Mutations in an antibody Fv against a DUF3601 domain-containing protein

The target was a DUF3601 domain-containing protein from Pseudomonadota: MIGNGSPKGAYSERGVGHGYSLMEPGKRYRVIKAFKDFDGQEHPVGEEWTYVGTAFLSYDDGRSIFVSLDGEKEWHIRMQDRAEEQGPILDNLRDYIAAL

The starting Fv comprised a heavy chain (HC) and a light chain (LC), each numbered sequentially: VH: QVQLTESGPGLVAPSQSLSITCTVSGFSRPDPNVHWVRQPPGKGLEWLVVIKSSGSAYYNSALKSRLSISKDNSKSQVFLKMNSLQTDDTAMYYCARGPPFDYWGQGTTLTVSS VL: DIELTQSPATLSVTPGDSVSLSCRASQSIVLFLHWYQQKSHESPRLLIKYAYTRESGIPSRFSGSGSGTDFTLSINSVETEDFGMYFCQQPSEDGLTFGGGTKLEIK

Structure prediction before any mutation:
């Protein structure tokens, strides 16, 4: 995960704290198969974070996944739910991440 | 190479209809989400409509009664129709992929004048 | 409808100056804000997506910041090719809107 992260509450206080696929707010997860997000950022096997929440922007097919690496700052993993983008990853998320 | 190209009539009389086409090329898939955005001379940008890969369309609510959008996937073309044109519909009309709008056509000018 | 208010309307600067352009949303849009540059007689060009992320090919002197309702585009050491219009845009489900624009012009 590259980037500085946003202050605590940047996303969690904005009504995004609901489940998505296998993920539930406050639970921890590990990447078990590497993937690249919409910003081109690699998410390598062994990457761990706490799931914060999600948002979907239907006009651009944007699936945002919000996480925290350290319990203090919050990060935005940007995915687009399109076949030529991250749709196959989102459709098969259990192949890429696992609950801890 | 991704490219979007608009084509349209240029000049139209008031009360007539606009019909403009966006031709899309260079995508791995022929069906990106395509938006129409207009810009009156010397002014800002106004979003009009999107047609999604699925064929679903979402319209600017202020203009919805005058707009329709459709597409022909076999030709990679998206069609915008706007009825009851008035002089304040004069603008540059762009098609774009997104958002974020990472690809824009060069635009086509519509002048509505009697 | 989510209204985006850009300020100032015009910024007159000398090349080499550093500037900040403001975009304020009428309600929270989290980080769902994009910035575009438009030079005279050209189509808009995506600069920054999702408030912070530079589009491929955009010089590092451009950066974005903010969240919620208050967003900033910063340009460190303005170059002559940077003069033109800058627009913010939000892509929410309530319909897409653009800010009114900020003109960056040579002093």
């Amino acid at each position: 995960m590259i980037g500085n992260g946003s202050p605590k509450g940047a996303y969690s206080e904005r009504g995004v704290g609901h489940g998505y696929s296998l993920m539930e707010p406050g639970k921890r997860y590990r990447v078990i198969k590497a993937f690249k997000d919409f910003d081109g950022q690699e998410h390598p096997v062994g990457e761990e974070w706490t799931y914060v929440g999600t948002a979907f922007l239907s006009y651009d097919d944007g699936r945002s996944i919000f996480v925290s690496l350290d319990g203090e700052k919050e990060w935005h993993i940007r995915m687009q739910d399109r076949a030529e983008e991250q749709g196959p990853i989102l459709d098969n998320l259990r192949d890429y991440i696992a609950a801890l | 190479q991704v490219q979007l190209t608009e084509s349209g009539p240029g000049l139209v009389a008031p009360s007539q209809s606009l019909s403009i086409t966006c031709t899309v090329s260079g995508f791995s898939r022929p069906d990106p989400n395509v938006h129409w955005v207009r810009q009156p001379p010397g002014k800002g940008l106004e979003w009009l409509v999107v047609i999604k890969s699925s064929g679903s369309a979402y319209y600017n609510s202020a203009l919805k009664s005058r707009l329709s959008i459709s597409k022909d996937n076999s030709k990679s073309q998206v069609f915008l129709k706007m009825n009851s044109l008035q002089t304040d519909d004069t603008a540059m009309y762009y098609c774009a992929r997104g958002p974020p709008f990472d690809y824009w056509g060069q635009g086509t000018t519509l002048t509505v004048s009697s | 409808d989510i209204e985006l208010t850009q300020s100032p309307a015009t910024l007159s600067v000398t090349p080499g100056d550093s500037v900040s352009l403001s975009c304020r949303a009428s309600q929270s849009i989290v980080l769902f804000l994009h910035w575009y540059q438009q030079k005279s007689h050209e189509s808009p060009r995506l600069l920054i997506k999702y408030a912070y992320t530079r589009e491929s090919g955009i010089p590092s002197r451009f950066s974005g910041s903010g969240s919620g309702t208050d967003f900033t585009l910063s340009i460190n050491s303005v170059e002559t090719e940077d003069f033109g219009m800058y627009f913010c845009q939000q892509p929410s489900e309530d319909g897409l809107t653009f800010g009114g624009g900020t003109k960056l012009e040579i002093k």

All structures were generated by modelling, and all effects on binding were predicted from them rather than measured.

(1) With HC K52N and LC G95S, computed binding went down from that of the starting design. HC Lys52 had formed a salt bridge with target Asp61 and a hydrogen bond to the backbone of target Ser58, while LC Gly95 only grazed target Tyr59. The variant could not be placed reliably. Losing the charge pair is a plausible cause, although the two mutations were not separated.

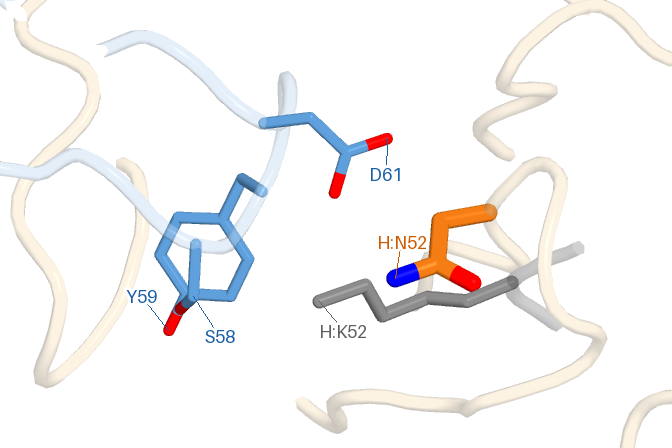
HC K52N is shown with target Ser58, Tyr59 and Asp61, with the old side chain gray, the new one orange and target residues blue. The close-ups each come from a single predicted structure, whose polar contacts are dashed; the description keeps to bonds found in a majority of the models.

(2) HC Y58N and LC Y52K were expected to hurt binding. HC Tyr58 had rested against target Tyr59, and LC Tyr52 had brushed target Ser6. No dependable structure emerged, but a small, polar asparagine would probably cover the target's ring poorly.

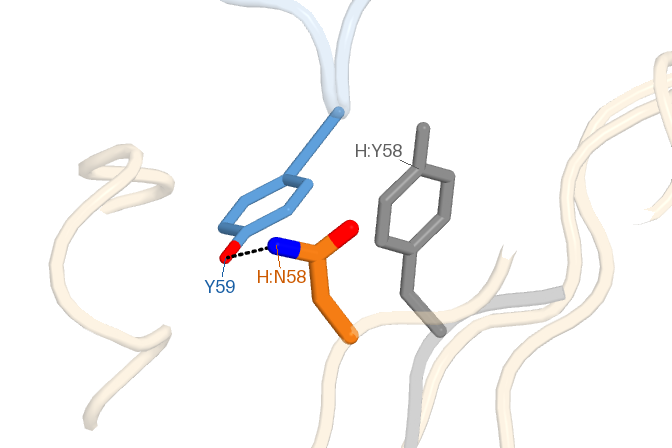
HC Y58N is shown beside target Tyr59.

(3) After HC R29L and HC P99D, the modelled interface deteriorated. HC Arg29 had lacked a stable partner, and HC Pro99 had only skimmed target Tyr59 and Asp60. With the variant's placement uncertain, these contacts did not explain the loss.

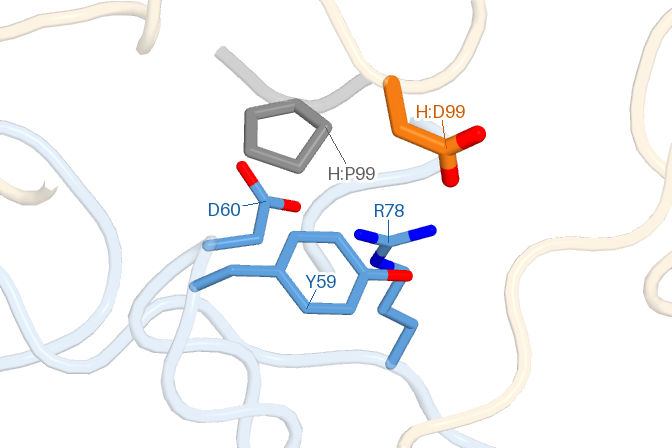
HC P99D appears with target Tyr59, Asp60 and Arg78.

(4) LC Y50F with LC T53I lowered computed binding. LC Tyr50 had lain against target His76 and Arg78, whereas LC Thr53 had no consistent contact. The tyrosine hydroxyl may matter beside these polar residues, though there was no trustworthy model of the variant to confirm this.

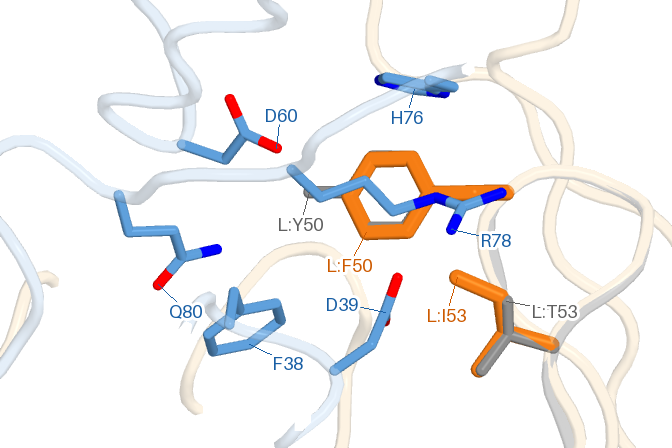
LC Y50F and T53I are overlaid on the earlier pose, with target His76, Arg78 and Gln80.

(5) Combining HC Y58H, HC P100R and LC L31H made the modelled interface deteriorate. HC Tyr58 had contacted target Tyr59 and LC Leu31 target Tyr11, while HC Pro100 had no regular partner. The new contacts were unresolved, but histidine may be too polar for either packing site.

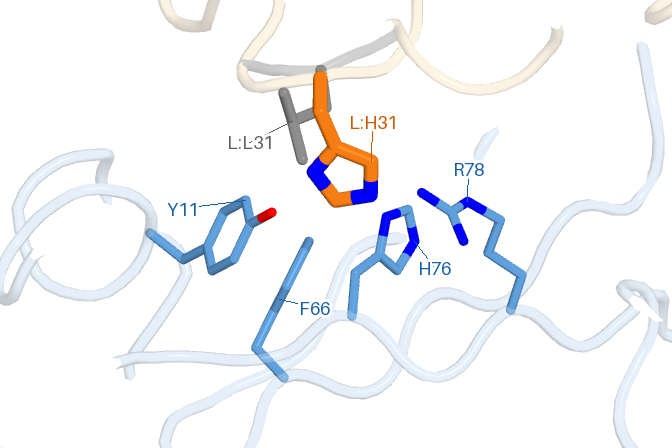
LC L31H is superimposed on the earlier pose, with target Tyr11, Phe66 and His76.

(6) HC Y58L, LC L31W and LC Y52H together were expected to hurt. The original residues had met target Tyr59, Tyr11 and, faintly, Ser6, respectively. The variant found no convincing orientation. Possible causes included losing the ring at HC 58 and crowding by tryptophan at LC 31.

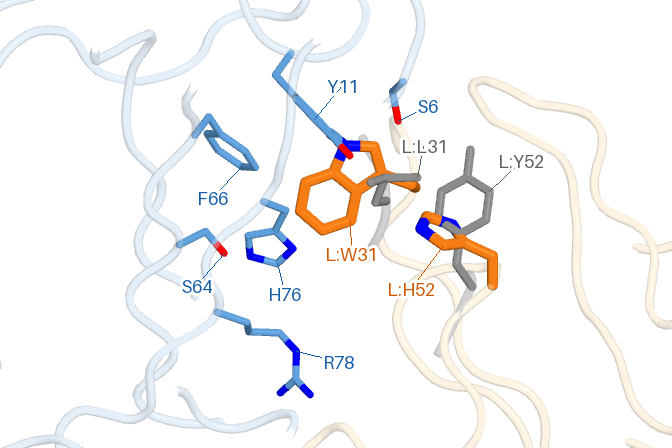
LC L31W and Y52H are drawn with target Ser6, Tyr11 and Phe66.

(7) On introducing HC K52Y and LC Y52D, computed binding fell. No reliable complex was obtained. As in step 1, the lysine that engaged target Ser58 and Asp61 was gone, again suggesting a need for its charge. Replacing LC Tyr52, at the fringe of target Ser6, may also have contributed.

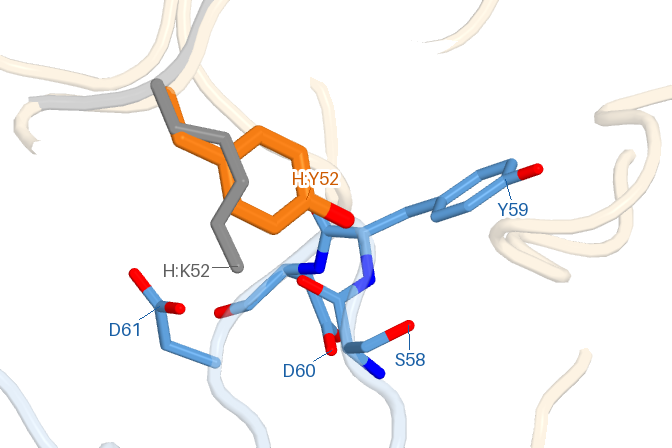
HC K52Y is laid over the earlier pose, with target Ser58, Asp60 and Asp61.

(8) LC Y52F, T53S and E93S left computed binding about the same. LC Phe52 leaned on target Ala10 where tyrosine had grazed target Ser6, and LC Ser53 just reached target Tyr11. LC Ser93 kept the glutamate's hydrogen bond to target Tyr59, understandably, since it came from the binder's backbone. The starting design remained the running best.

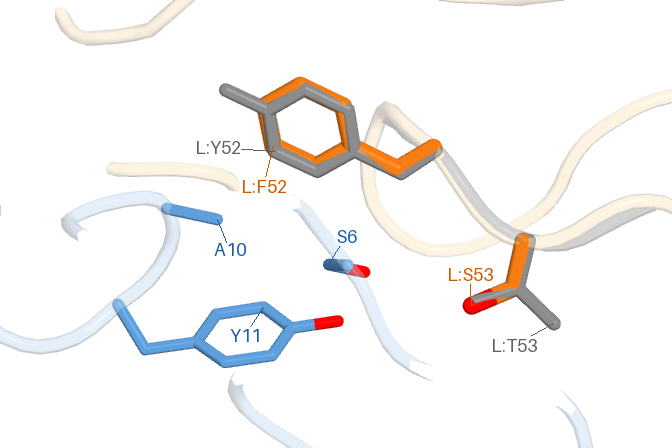
LC Y52F and T53S appear with target Ser6, Ala10 and Tyr11, with the old binder overlaid on the new pose.

(9) With LC P91S and G95T, the modelled interface deteriorated. Both original residues had made marginal contact with target Tyr59, and the proline also with target Leu57. The variant had no well-defined position, and such light contacts left the cause unclear.

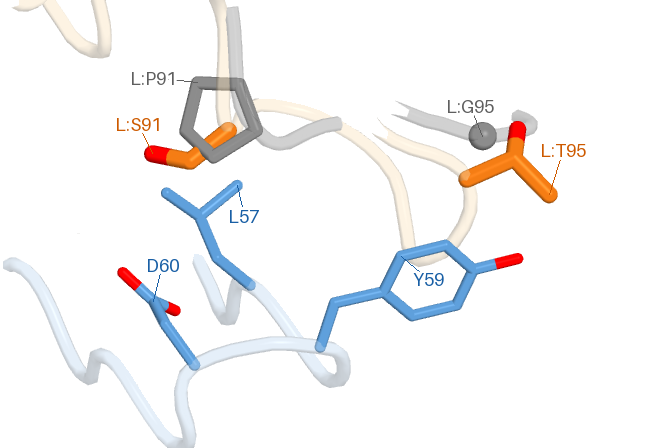
LC P91S and G95T are superimposed on the earlier pose, with target Leu57, Tyr59 and Asp60.

(10) LC S28W and Y50V sent computed binding down. LC Ser28 had made no lasting contact, but LC Tyr50 had presented its ring to target His76 and Arg78. Valine is probably too short to substitute, although the new geometry was uncertain and the tryptophan could also have interfered.

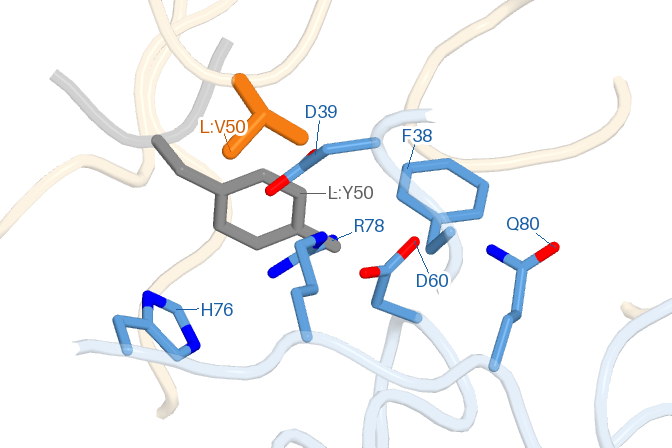
LC Y50V is shown with target His76, Arg78 and Gln80.

(11) With HC Y58F, LC L31P and LC P91A, the modelled interface improved. HC Phe58 still lay against target Tyr59, suggesting that this contact needed no hydroxyl on the binder's ring. LC Pro31 kept the leucine's contact with target Tyr11 and added target Phe66, consistent with proline's liking for aromatic faces. LC Ala91 formed a backbone hydrogen bond to target Tyr59, which proline had scarcely touched, perhaps because the loop was less constrained. Elsewhere, HC Pro99 settled against target Tyr59 and LC Asp94 hydrogen-bonded to target Ser58, while LC Glu93 lost its bond to target Tyr59. No single mutation could be credited, and all three entered the running best.

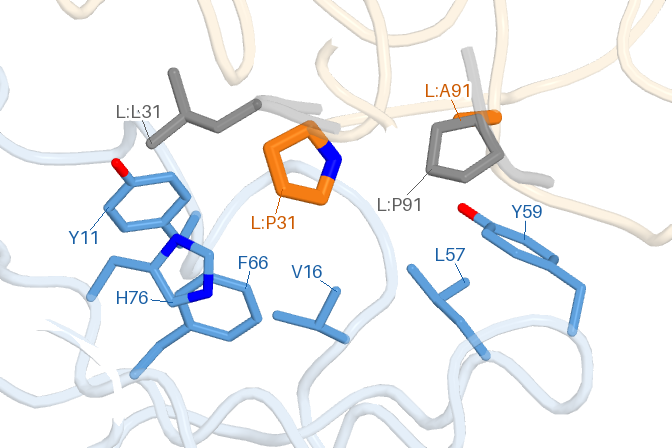
LC L31P and P91A are drawn with target Tyr11, Leu57, Tyr59 and Phe66.

(12) LC S28T, P31H and L96V drove computed binding sharply down. LC Pro31 had nestled against target Tyr11 and Phe66, LC Leu96 had lain against target Tyr59, and LC Ser28 had brushed target Arg14. The variant could not be positioned with confidence, possibly because packing at both aromatic patches was disturbed at once.

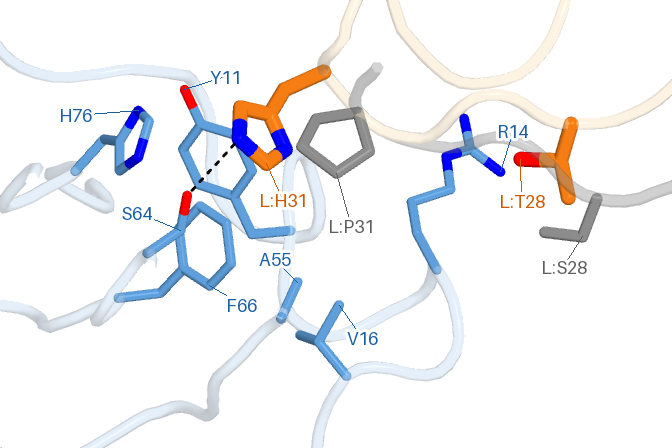
LC P31H and S28T appear with target Tyr11, Arg14 and Phe66.

(13) HC P99D with LC V30I was expected to help, and the pair joined the running best. HC Asp99 preserved the packing against target Tyr59, added a hydrogen bond to it, and bonded through its own backbone to target Arg78. These gains may have offset its closeness to the like-charged target Asp60. LC Ile30 met target Val16, a natural hydrophobic partner, whereas valine had contacted target Arg14. HC Val50 and Lys52 gained packing against target Tyr59 and Asp61, respectively, and HC Ser53 hydrogen-bonded to target Glu84. However, the contacts gained in step 11 by LC Pro31, Ala91 and Asp94 disappeared. Since HC P99D had also featured in the decline at step 3, either its effect depended on context or the accompanying mutations decided the outcomes.

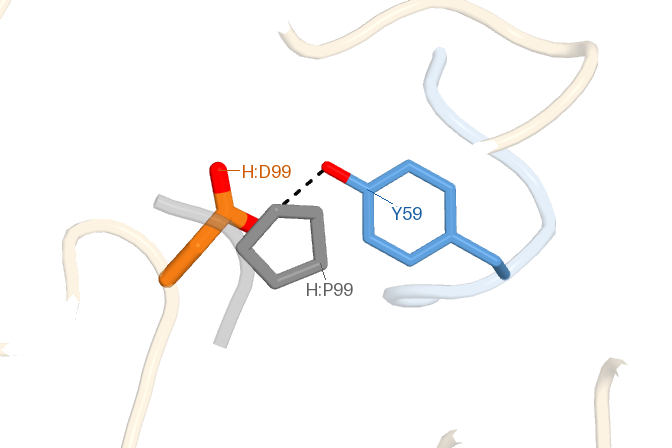
HC P99D is shown beside target Tyr59.

(14) Following LC I30P and L96V, the modelled interface deteriorated markedly. LC Pro30 gave up target Val16 and only skimmed target Arg14. LC Val96 still contacted target Tyr59, and HC Asn33 gained a hydrogen bond to the backbone of target Asp60. The lost hydrophobic contact may explain the decline, but LC L96V was also present in the steep fall at step 12, so its shorter side chain remained suspect.

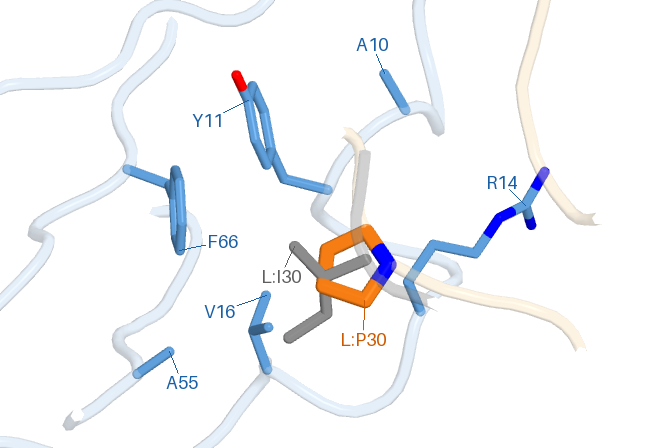
LC I30P is drawn with target Tyr11, Arg14 and Val16.

(15) HC N33L and LC D94S sent computed binding up substantially, and both were kept. HC Asn33 had hydrogen-bonded to target Asp60 and Arg82; leucine packed against them instead, suggesting that their carbon portions offered a useful nonpolar surface. Neither residue at LC 94 held a persistent contact, although removing a negative charge might suit a site containing several acidic residues. HC Arg29 also gained packing against target Glu85, and LC Phe32 against target Tyr11. The contributions of the two mutations were not separated.

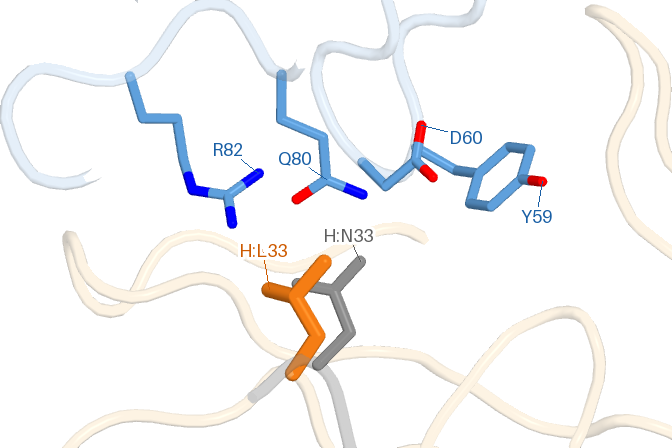
HC N33L appears with target Asp60, Gln80 and Arg82.

Step 15 gave the best design overall, with predicted binding far above that of the start and a confidently modelled interface. It carried HC N33L, Y58F and P99D, and LC V30I, L31P, P91A and D94S: VH: QVQLTESGPGLVAPSQSLSITCTVSGFSRPDPLVHWVRQPPGKGLEWLVVIKSSGSAFYNSALKSRLSISKDNSKSQVFLKMNSLQTDDTAMYYCARGDPFDYWGQGTTLTVSS VL: DIELTQSPATLSVTPGDSVSLSCRASQSIIPFLHWYQQKSHESPRLLIKYAYTRESGIPSRFSGSGSGTDFTLSINSVETEDFGMYFCQQASESGLTFGGGTKLEIK

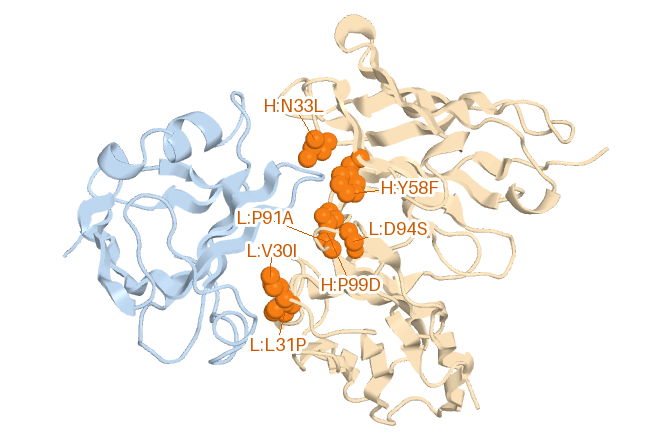
The final complex is shown with the target pale blue, the binder pale orange and the side chains that differ from the start as orange spheres.

The predictions favored, first, enclosing target Tyr59. The best design used an aromatic ring at HC 58, leucine at LC 96, a small alanine at LC 91 and a hydrogen-bonding aspartate at HC 99, supported by HC His35 and Val50. Second, they favored matching the target's charged residues: HC Lys52 and Arg29 formed salt bridges with target Asp61 and Glu85, respectively, while the nonpolar HC Leu33 lay along target Asp60 and Arg82. Third, they favored hydrophobic LC residues, with Ile30, Pro31 and Phe32 together covering target Tyr11, Val16 and Phe66. LC Tyr50 offered both a ring for target His76 and a hydrogen bond to target Arg78.

The predictions disfavored variants that removed the charge at HC 52, placed asparagine, histidine or leucine at HC 58, replaced LC Tyr50 or shortened LC Leu96. The same held for histidine or tryptophan at LC 31 and proline at LC 30. Because every step combined mutations, each of these preferences remains an inference.